The helical face of this bacterial YlbF family regulator mixes aromatic and aliphatic side chains with acids, bases and amides. A binder has to cover the oily parts while offering partners to the polar groups it takes out of water. Here the binder is a nanobody (VHH), and each chain is numbered sequentially, not by an antibody scheme.

Target sequence: MDVIELTRELGKAIQQDDRYIAYNLAKQVNDNDEELQKQIDRFSQLRGELGSAMSAEEPDKDKIGELDKEIKDLYQKIMKNQNMVVFQGAQQALESLISNVQQIISLCANGEDPDTCQPSTGGCSGSCSTCGGCS

Starting nanobody: EVQLVESGGGVVQPGGSLRLSCAASGFLVGMRFIYWYRQAAGIERELIASIFFGDRKEYVDSVKGRFTISRDNSENTMYLQMNSLRAEDTGLYYCAAARYPTVSEDDYYWGQGTLVTVSS

Modelled complex:
């Protein structure tokens, strides 16, 4: 089986993986949570209004403070929403899977042994030092 | 290992157009909140455009109708199409990405910026 055909089979396996399925289901649940979506819309709007207020010719400190407080309050509500919590976890799990796949492909393309090469994804979420050996 | 690299900045006349690109590595732009910020000299960085879930796009009033944020998942790149440029659009433009909607910009991944100058 040629390399491209194997890669298409990998794509199919990814779409059948529980992490892919869970991510897409969690995204669908988030998209259908009308209160959450209204909160996210309002959060985005308030951030835009804050940006405009801060760059005004004569910035209104009282309005900026009110926007900042409202943004922070809304952020807490959004991040405590259970559907959001589930979505963020599912997103991270799928990204980890894809990162592992990409690293193995990269290592092999650079001459490493496909049977023994090890991705460096063992819980290094947010850290660049583990993956930064190329600097 | 996460990098954002902006390009496409330059000098343009008022009324002109530019397309900024932001190539990402180390994460998937389709799975993140993505943003464009700009910074004029002596002023704090301001958010001007964002993409959330399902390609939901938001703009500040000063650029609405003139700027379009977008992304191309197959190239892992985000874009800002800037039309009808004005002198006040001059500044350093940054792309940014985040896992979460957050108020703390320190948690974002940031590019280095690309300069846009609008002058006659």
């Amino acid at each position: 089986m040629d390399v491209i055909e194997l890669t298409r089979e990998l794509g199919k396996a990814i779409q059948q993986d529980d992490r892919y399925i869970a991510y897409n289901l969690a995204k669908q649940v988030n998209d259908n949570d009308e209160e959450l979506q209204k909160q996210i819309d309002r959060f985005s709007q308030l951030r835009g209004e804050l940006g405009s207020a801060m760059s005004a010719e004569e910035p209104d400190k009282d309005k900026i403070g009110e926007l900042d407080k409202e943004i922070k309050d809304l952020y807490q509500k959004i991040m405590k929403n259970q559907n959001m919590v589930v979505f963020q976890g599912a997103q991270q799990a799928l990204e980890s899977l894809i990162s592992n796949v990409q690293q193995i492909i990269s290592l092999c393309a650079n001459g490493e042994d496909p049977d023994t090469c090890q991705p460096s994804t063992g819980g290094c979420s947010g850290s660049c030092s583990t993956c930064g050996g190329c600097s | 290992e996460v990098q954002l690299v902006e390009s496409g900045g330059g000098v343009v006349q008022p009324g002109g157009s530019l397309r900024l690109s932001c190539a990402a590595s180390g994460f998937l732009v389709g799975m993140r909140f993505i943003y464009w910020y700009r910074q004029a000299a002596g002023i704090e960085r301001e958010l001007i455009a964002s993409i959330f879930f399902g390609d939901r796009k938001e703009y500040v009033d000063s650029v609405k109708g003139r700027f379009t944020i977008s992304r191309d998942n197959s190239e892992n790149t985000m874009y800002l199409q800037m039309n009808s440029l004005r002198a006040e659009d001059t500044g350093l433009y940054y792309c940014a990405a985040a896992r979460y909607p957050t108020v703390s910009e320190d948690d974002y991944y940031w590019g280095q910026g690309t300069l846009v100058t609008v002058s006659s």

All structures and binding changes described here are computational predictions, not experimental observations. Each candidate carries mutations made in the best design so far, beginning with the starting nanobody.

## Phe52Tyr and Glu105Asp

Phe52Tyr in CDR2 and Glu105Asp in CDR3 leave predicted binding about the same. Beforehand, Phe52 rests against the target's Ile40 and Ser44, while Glu105 only grazes its Arg47. Both mutations are chemically conservative, but the candidate cannot be placed reliably, so its contacts are unknown. The starting design stays.

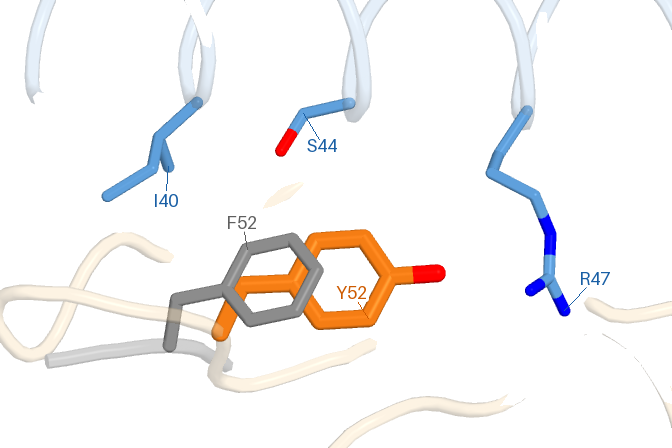
Phe52Tyr beside target Ile40, Ser44 and Arg47, with the old side chain in gray, the new one in orange and target residues in blue. Here and below, any dashes link polar atoms that lie close in one sampled model; the text goes by what most predictions agree on, which may be fewer bonds.

## Phe53Pro

With Phe53Pro in CDR2, the modelled interaction gets weaker. The phenylalanine ring lies against a hydrophobic group of target residues, Ile40, Met84 and Phe87. Proline removes that ring and constrains the backbone, either of which could be costly, though no dependable structure emerges to tell them apart. Phe53 is retained.

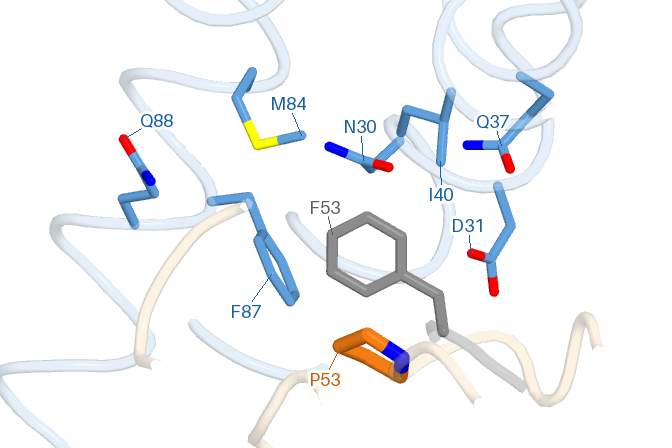
Phe53Pro with nearby target residues, including Ile40, Met84 and Phe87.

## Arg32Tyr and Arg56Leu

Combining Arg32Tyr in CDR1 with Arg56Leu in CDR2 is predicted to destabilize the complex. Arg32 forms a salt bridge with target Glu95, and Arg56 pairs with target Asp41 while hydrogen bonding to Gln37. Neither replacement is charged, so lost ion pairing is a plausible cause. The new geometry is uncertain, and both mutations are dropped.

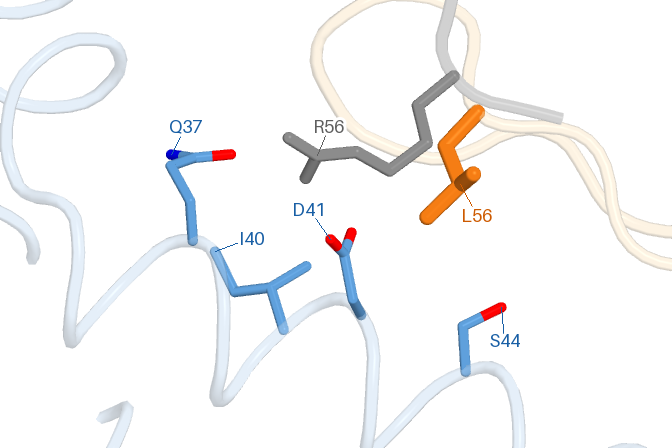
Arg56Leu near target Gln37, Ile40, Asp41 and Ser44.

## Glu58Asn

Glu58Asn in CDR2 makes little difference to predicted binding. The glutamate sits close to the target's Asp41, another negative charge. Asparagine removes that potential repulsion and still touches target Ser44, but elsewhere binder Val103 loses contact with target Ile71. The mutation is not adopted here.

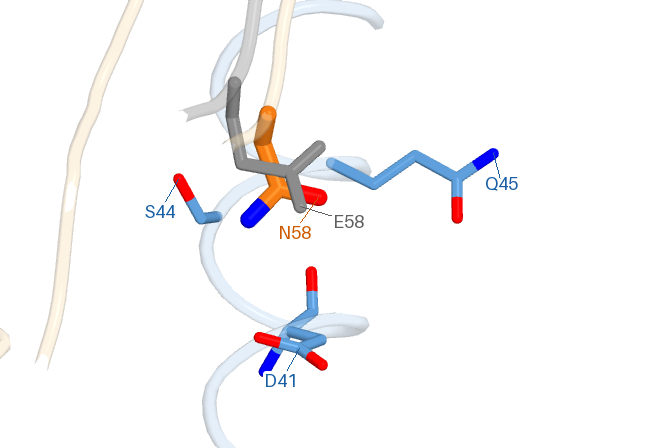
Glu58Asn beside target Asp41, Ser44 and Gln45.

## Arg32Asn and Thr102Trp

When Arg32Asn is paired with Thr102Trp in CDR3, predicted binding is weaker. The first gives up the salt bridge to target Glu95. The second puts a bulky ring where threonine touches target Tyr75 and makes a backbone hydrogen bond to Arg47. Lost charge or crowding could be responsible, but the candidate's placement is unresolved. Neither is kept.

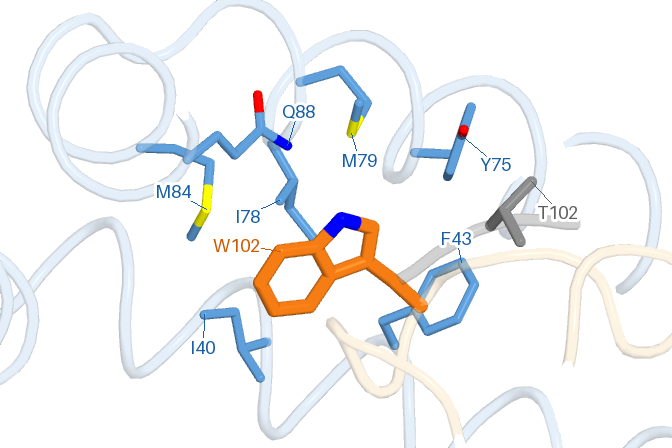
Thr102Trp among target residues including Phe43, Tyr75, Ile78 and Met79.

## Leu28Trp

Leu28Trp in CDR1 weakens the modelled interaction. Leucine makes an aliphatic contact with the target's Ile98. Tryptophan is also hydrophobic, but its broad, rigid ring may fit this spot less well. There is no trustworthy bound structure to check that idea against, and Leu28 stays.

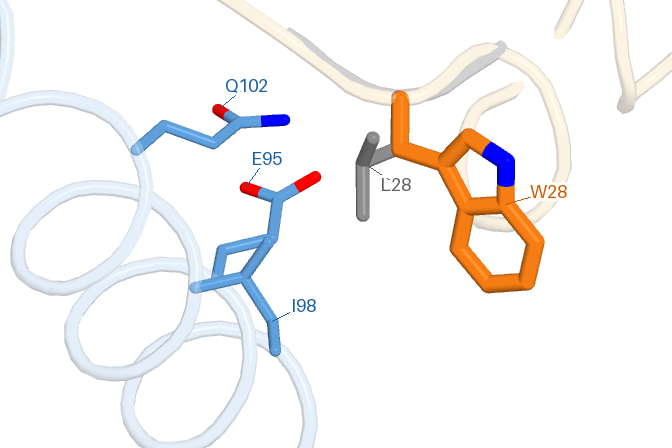
Leu28Trp overlaid on the earlier design's pose, near target Glu95, Ile98 and Gln102.

## Gly30Leu, Phe33His and Phe52Ser

Together, Gly30Leu, Phe33His and Phe52Ser are predicted to destabilize the complex. In CDR1, Gly30 only brushes target Tyr23, and Phe33 has no consistent partner. Serine at 52 removes the ring that covers target Ile40 and Ser44. That loss could matter, as could altered CDR1 shape, but the binding arrangement is unclear. All three are discarded.

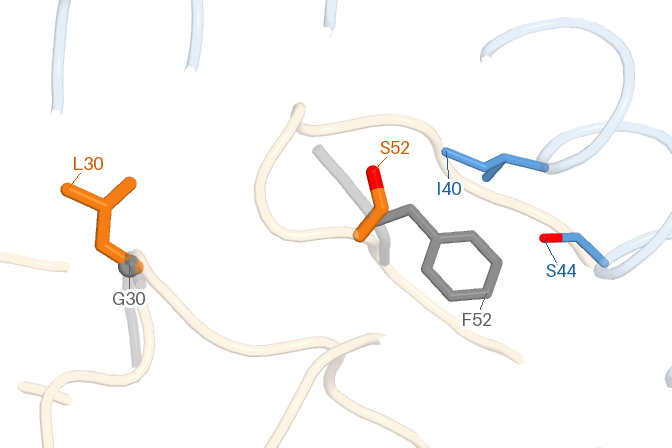
Phe52Ser and Gly30Leu overlaid on the earlier design's pose, with target Ile40 and Ser44.

## Phe33Asn and Tyr100Pro

The candidate carrying Phe33Asn and Tyr100Pro has weaker predicted binding. Tyr100 in CDR3 lies against target Met79 and Gln88, whereas Phe33 makes no lasting target contact. Proline may distort CDR3, or Phe33 may support the binder's own loops. The model settles on no clear orientation, and the pair is set aside.

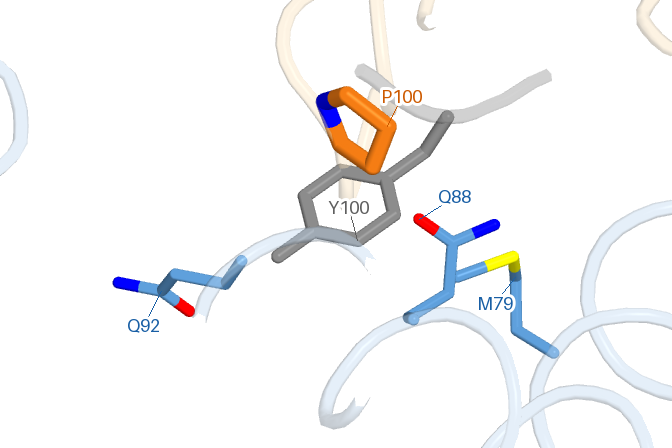
Tyr100Pro overlaid on the earlier design's pose, near target Met79, Gln88 and Gln92.

## Tyr100Asn and Val103Gly

After Tyr100Asn and Val103Gly in CDR3, the modelled interaction is essentially unchanged. Asn100 only skims the target, and glycine gives up valine's contacts with target Phe43, Ile71, Lys72 and Tyr75. The binder also shifts. Its Tyr37 and Tyr108 lose hydrogen bonds to target Arg47, while its Phe52, Arg56 and Glu58 gain interactions with target Phe43, Ile40 and Ser44, respectively. Gains may offset losses, and the starting design remains the best design so far.

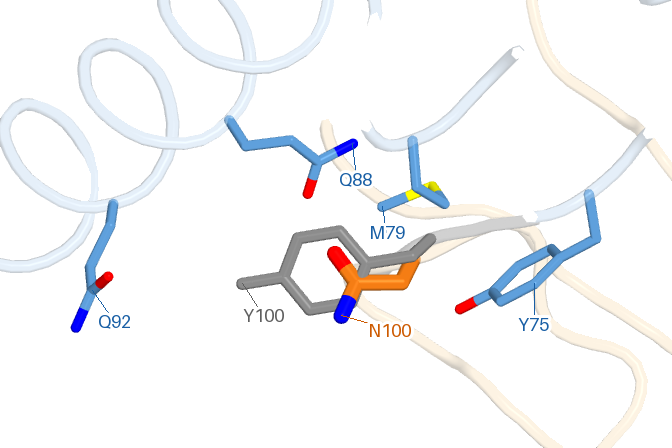
Tyr100Asn near target Tyr75, Met79, Gln88 and Gln92.

## Gly54Asn

Gly54Asn in CDR2 is predicted to leave the complex about as stable as before. Glycine lightly touches target Lys27, and asparagine makes only marginal contact with target Gln37, so the added amide finds no firm partner in this pose. Binder Val103 also slips away from target Ile71. The candidate is not taken forward.

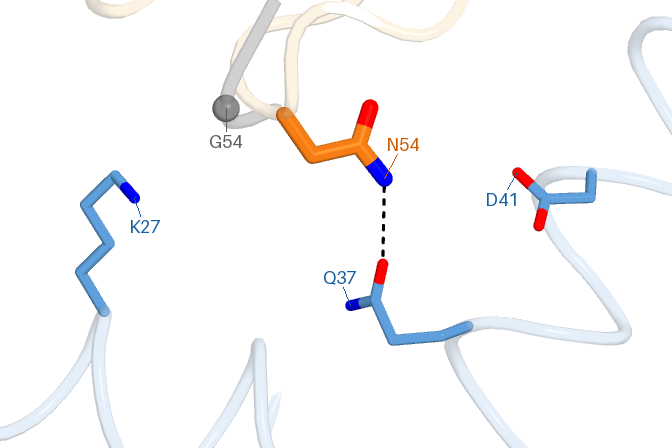
Gly54Asn near target Lys27, Gln37 and Asp41.

## Arg32Leu and Gly54Asp

With Arg32Leu and Gly54Asp, predicted binding becomes weaker. Leucine cannot replace the salt bridge to target Glu95, and aspartate adds charge where glycine hardly meets the target. The new contacts cannot be established, and the pair is dropped. Every Arg32 replacement has accompanied a predicted loss, which suggests the bridge matters, although none is tested alone.

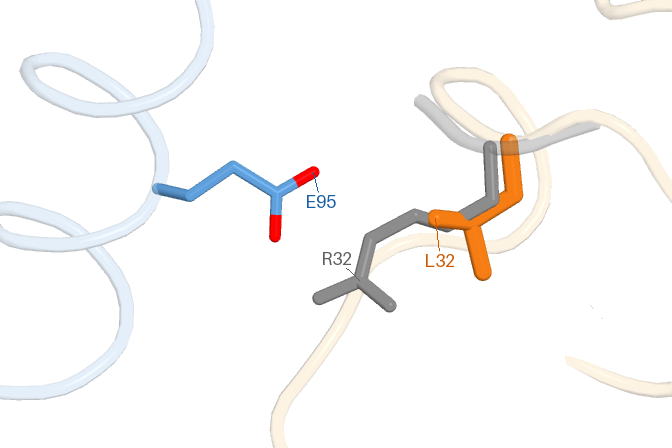
Arg32Leu beside target Glu95.

## Glu58Asn, Tyr100Asn and Thr102Val

The combination of Glu58Asn, Tyr100Asn and Thr102Val makes the modelled interaction much stronger. Valine resembles threonine with a methyl in place of the hydroxyl, and it nestles among target Phe43, Tyr75, Ile78 and Met79. Asn58 hydrogen bonds to target Asp41 instead of facing it with a like charge, while Asn100 scarcely reaches target Met79 and Gln88.

The binder shifts as well. Its Pro101 moves from target Phe43 to Ile40 and Met84, and its Val103 takes over the backbone hydrogen bond to target Arg47. Burial of valine is an appealing explanation, since Glu58Asn alone changes little, but the mutations may depend on one another. All three enter the best design so far.

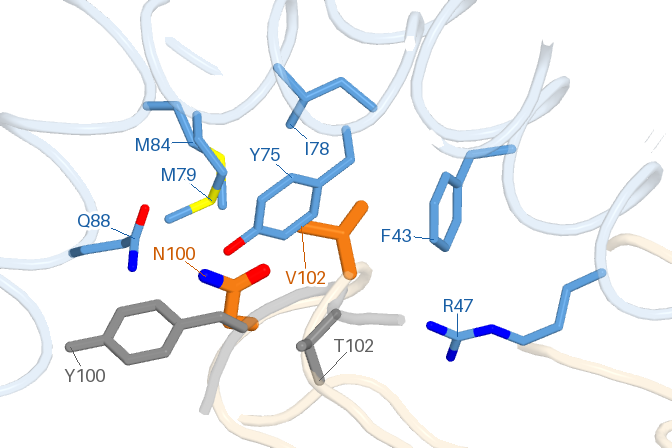
Thr102Val and Tyr100Asn with target residues including Phe43, Tyr75, Ile78, Met79 and Gln88.

## Ile34Met and Gly54Asn

Adding Ile34Met in CDR1 and Gly54Asn is predicted to stabilize the complex. In the shifted pose, Gly54 just reaches target Asp31, and asparagine turns that proximity into close contact and a hydrogen bond. This partner may be what the earlier Gly54Asn candidate lacks. Neither Ile34 nor Met34 steadily touches the target, though an indirect contribution is possible. Both mutations are carried forward.

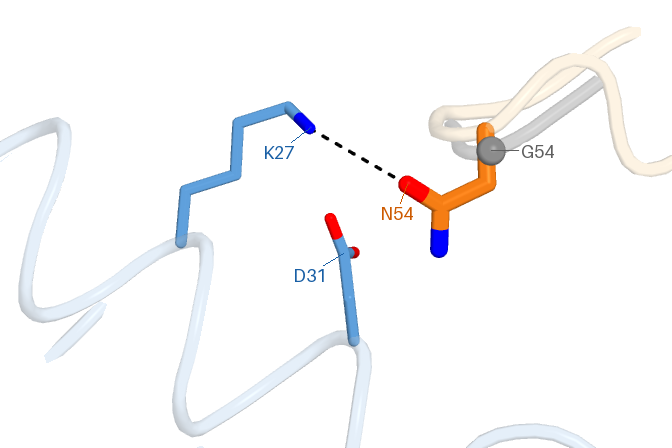
Gly54Asn beside target Lys27 and Asp31.

## Met31Lys and Val103Glu

Met31Lys in CDR1 and Val103Glu make predicted binding far weaker. Methionine fits against target Tyr23, Leu94 and Glu95, with a backbone hydrogen bond to Gln91. Lysine keeps only glancing contact with Tyr23 and Gln91, and forms no bridge to Glu95. Glu103 preserves the backbone bond to target Arg47. The contacts point toward lost methionine packing, though the added acid may also hurt. Neither is kept.

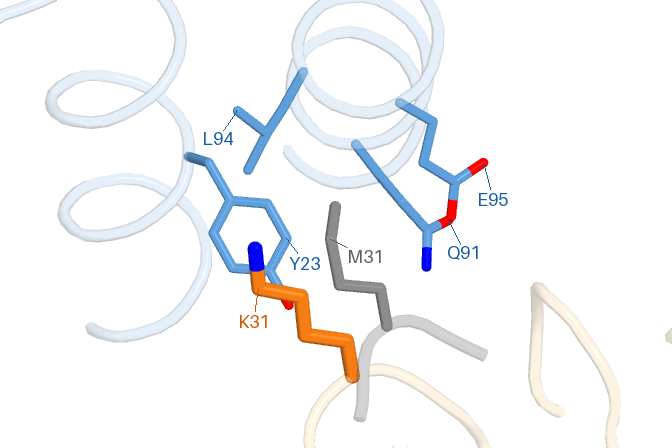
Met31Lys among target Tyr23, Gln91, Leu94 and Glu95.

## Val102Ser

Val102Ser alone is predicted to destabilize the complex greatly. Valine occupies the hydrophobic patch formed by target Phe43, Tyr75, Ile78 and Met79. Serine is smaller and polar, so it probably covers the patch poorly, although its actual position is uncertain. This supports a role for nonpolar packing here, and Val102 stays.

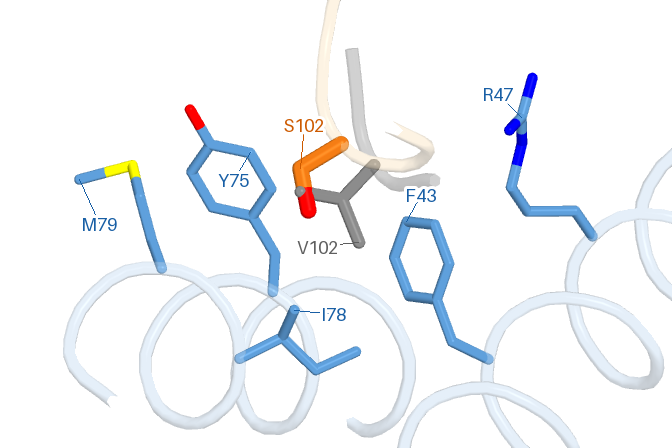
Val102Ser with target Phe43, Arg47, Tyr75, Ile78 and Met79.

## Asn58Asp, Asn100Phe and Tyr108Leu

With Asn58Asp, Asn100Phe and Tyr108Leu, the modelled interaction gets much weaker. Aspartate restores negative charge where Asn58 hydrogen bonds to target Asp41. Phenylalanine replaces an amide now resting on target Gln88, and leucine lacks the hydroxyl of CDR3's Tyr108, which bonds to target Arg47. Without a reliable structure or separate tests, the loss cannot be apportioned. The candidate is dropped.

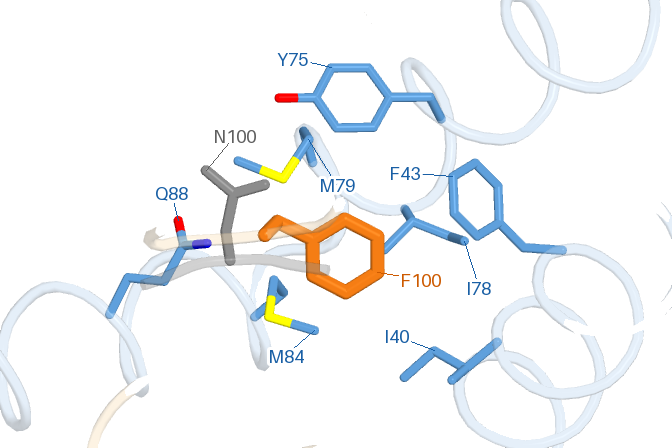
Asn100Phe near target residues including Tyr75, Met79, Met84 and Gln88.

## Arg56Tyr

Arg56Tyr sharply weakens predicted binding. Arginine lies along target Gln37 and forms a salt bridge with Asp41, which a neutral tyrosine cannot reproduce. The candidate has no well-defined bound arrangement, but this isolated mutation agrees with the earlier pair containing Arg56Leu in suggesting that the charge matters. Arg56 is retained.

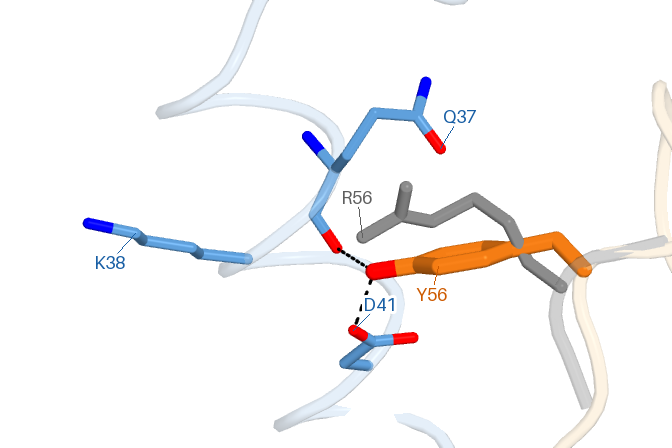
Arg56Tyr near target Gln37, Lys38 and Asp41.

## Phe53Tyr

Phe53Tyr is predicted to stabilize the complex by a large margin. In the best design so far, the ring sits against target Lys27 and Phe87. Tyrosine preserves this packing and adds hydrogen bonds to target Asn30, Asp31 and Gln37, so its hydroxyl appears to suit the polar rim of the site. Binder Ser50 and Asn58 also gain hydrogen bonds to target Ser44 and Gln45, respectively. The mutation is kept.

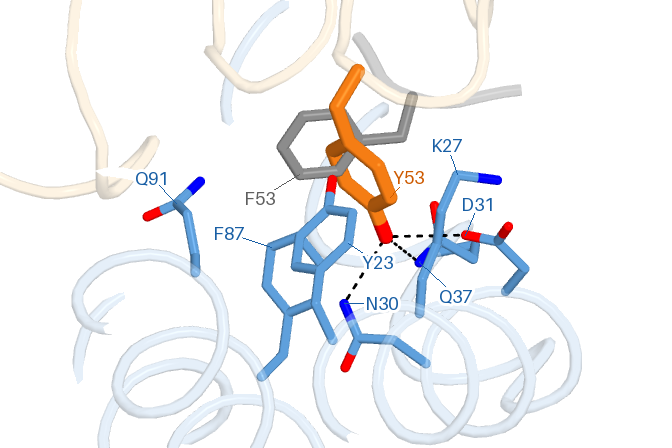
Phe53Tyr among target residues including Lys27, Asn30, Asp31, Gln37 and Phe87.

## The resulting design

This last candidate is the best overall, with far stronger predicted binding than the starting nanobody and a confidently modelled interface. It carries Ile34Met, Phe53Tyr, Gly54Asn, Glu58Asn, Tyr100Asn and Thr102Val.

Final nanobody: EVQLVESGGGVVQPGGSLRLSCAASGFLVGMRFMYWYRQAAGIERELIASIFYNDRKNYVDSVKGRFTISRDNSENTMYLQMNSLRAEDTGLYYCAAARNPVVSEDDYYWGQGTLVTVSS

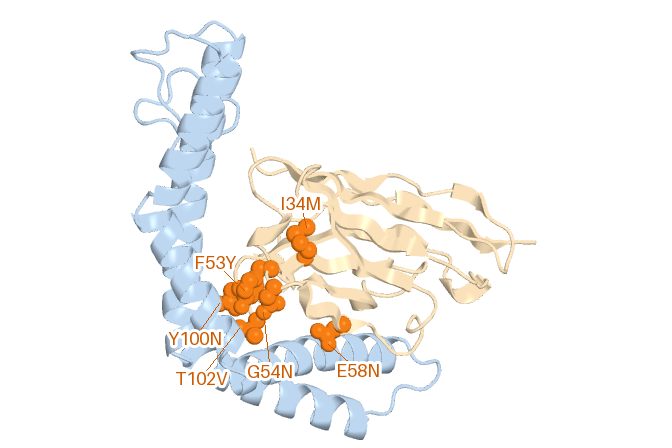
The final complex, with the target in pale blue, the binder in pale orange and side chains that differ from the start as orange spheres.

## What this target wants

The predictions favor a compact hydrophobic side chain at binder position 102, against target Phe43, Tyr75, Ile78 and Met79. At 53 they favor tyrosine, whose ring packs while its hydroxyl can reach polar neighbors. Neutral amides at 54 and 58 appear to suit target Asp31 and Asp41, although their predicted benefit emerges only in combinations and in the shifted pose. Position 100 does not require an aromatic ring.

The models also favor keeping binder Arg56 opposite target Asp41. With less direct evidence, they support binder Arg32 opposite target Glu95, and binder Met31 against target Tyr23 and Leu94. The CDR3 backbone and Tyr108 supply hydrogen bonds to target Arg47.

Single mutations argue against serine at 102, proline at 53, tyrosine at 56 and tryptophan at 28. Combined mutations more tentatively discourage lysine at 31, tryptophan at 102 and acids at 54 or 58, where the target already presents negative charge.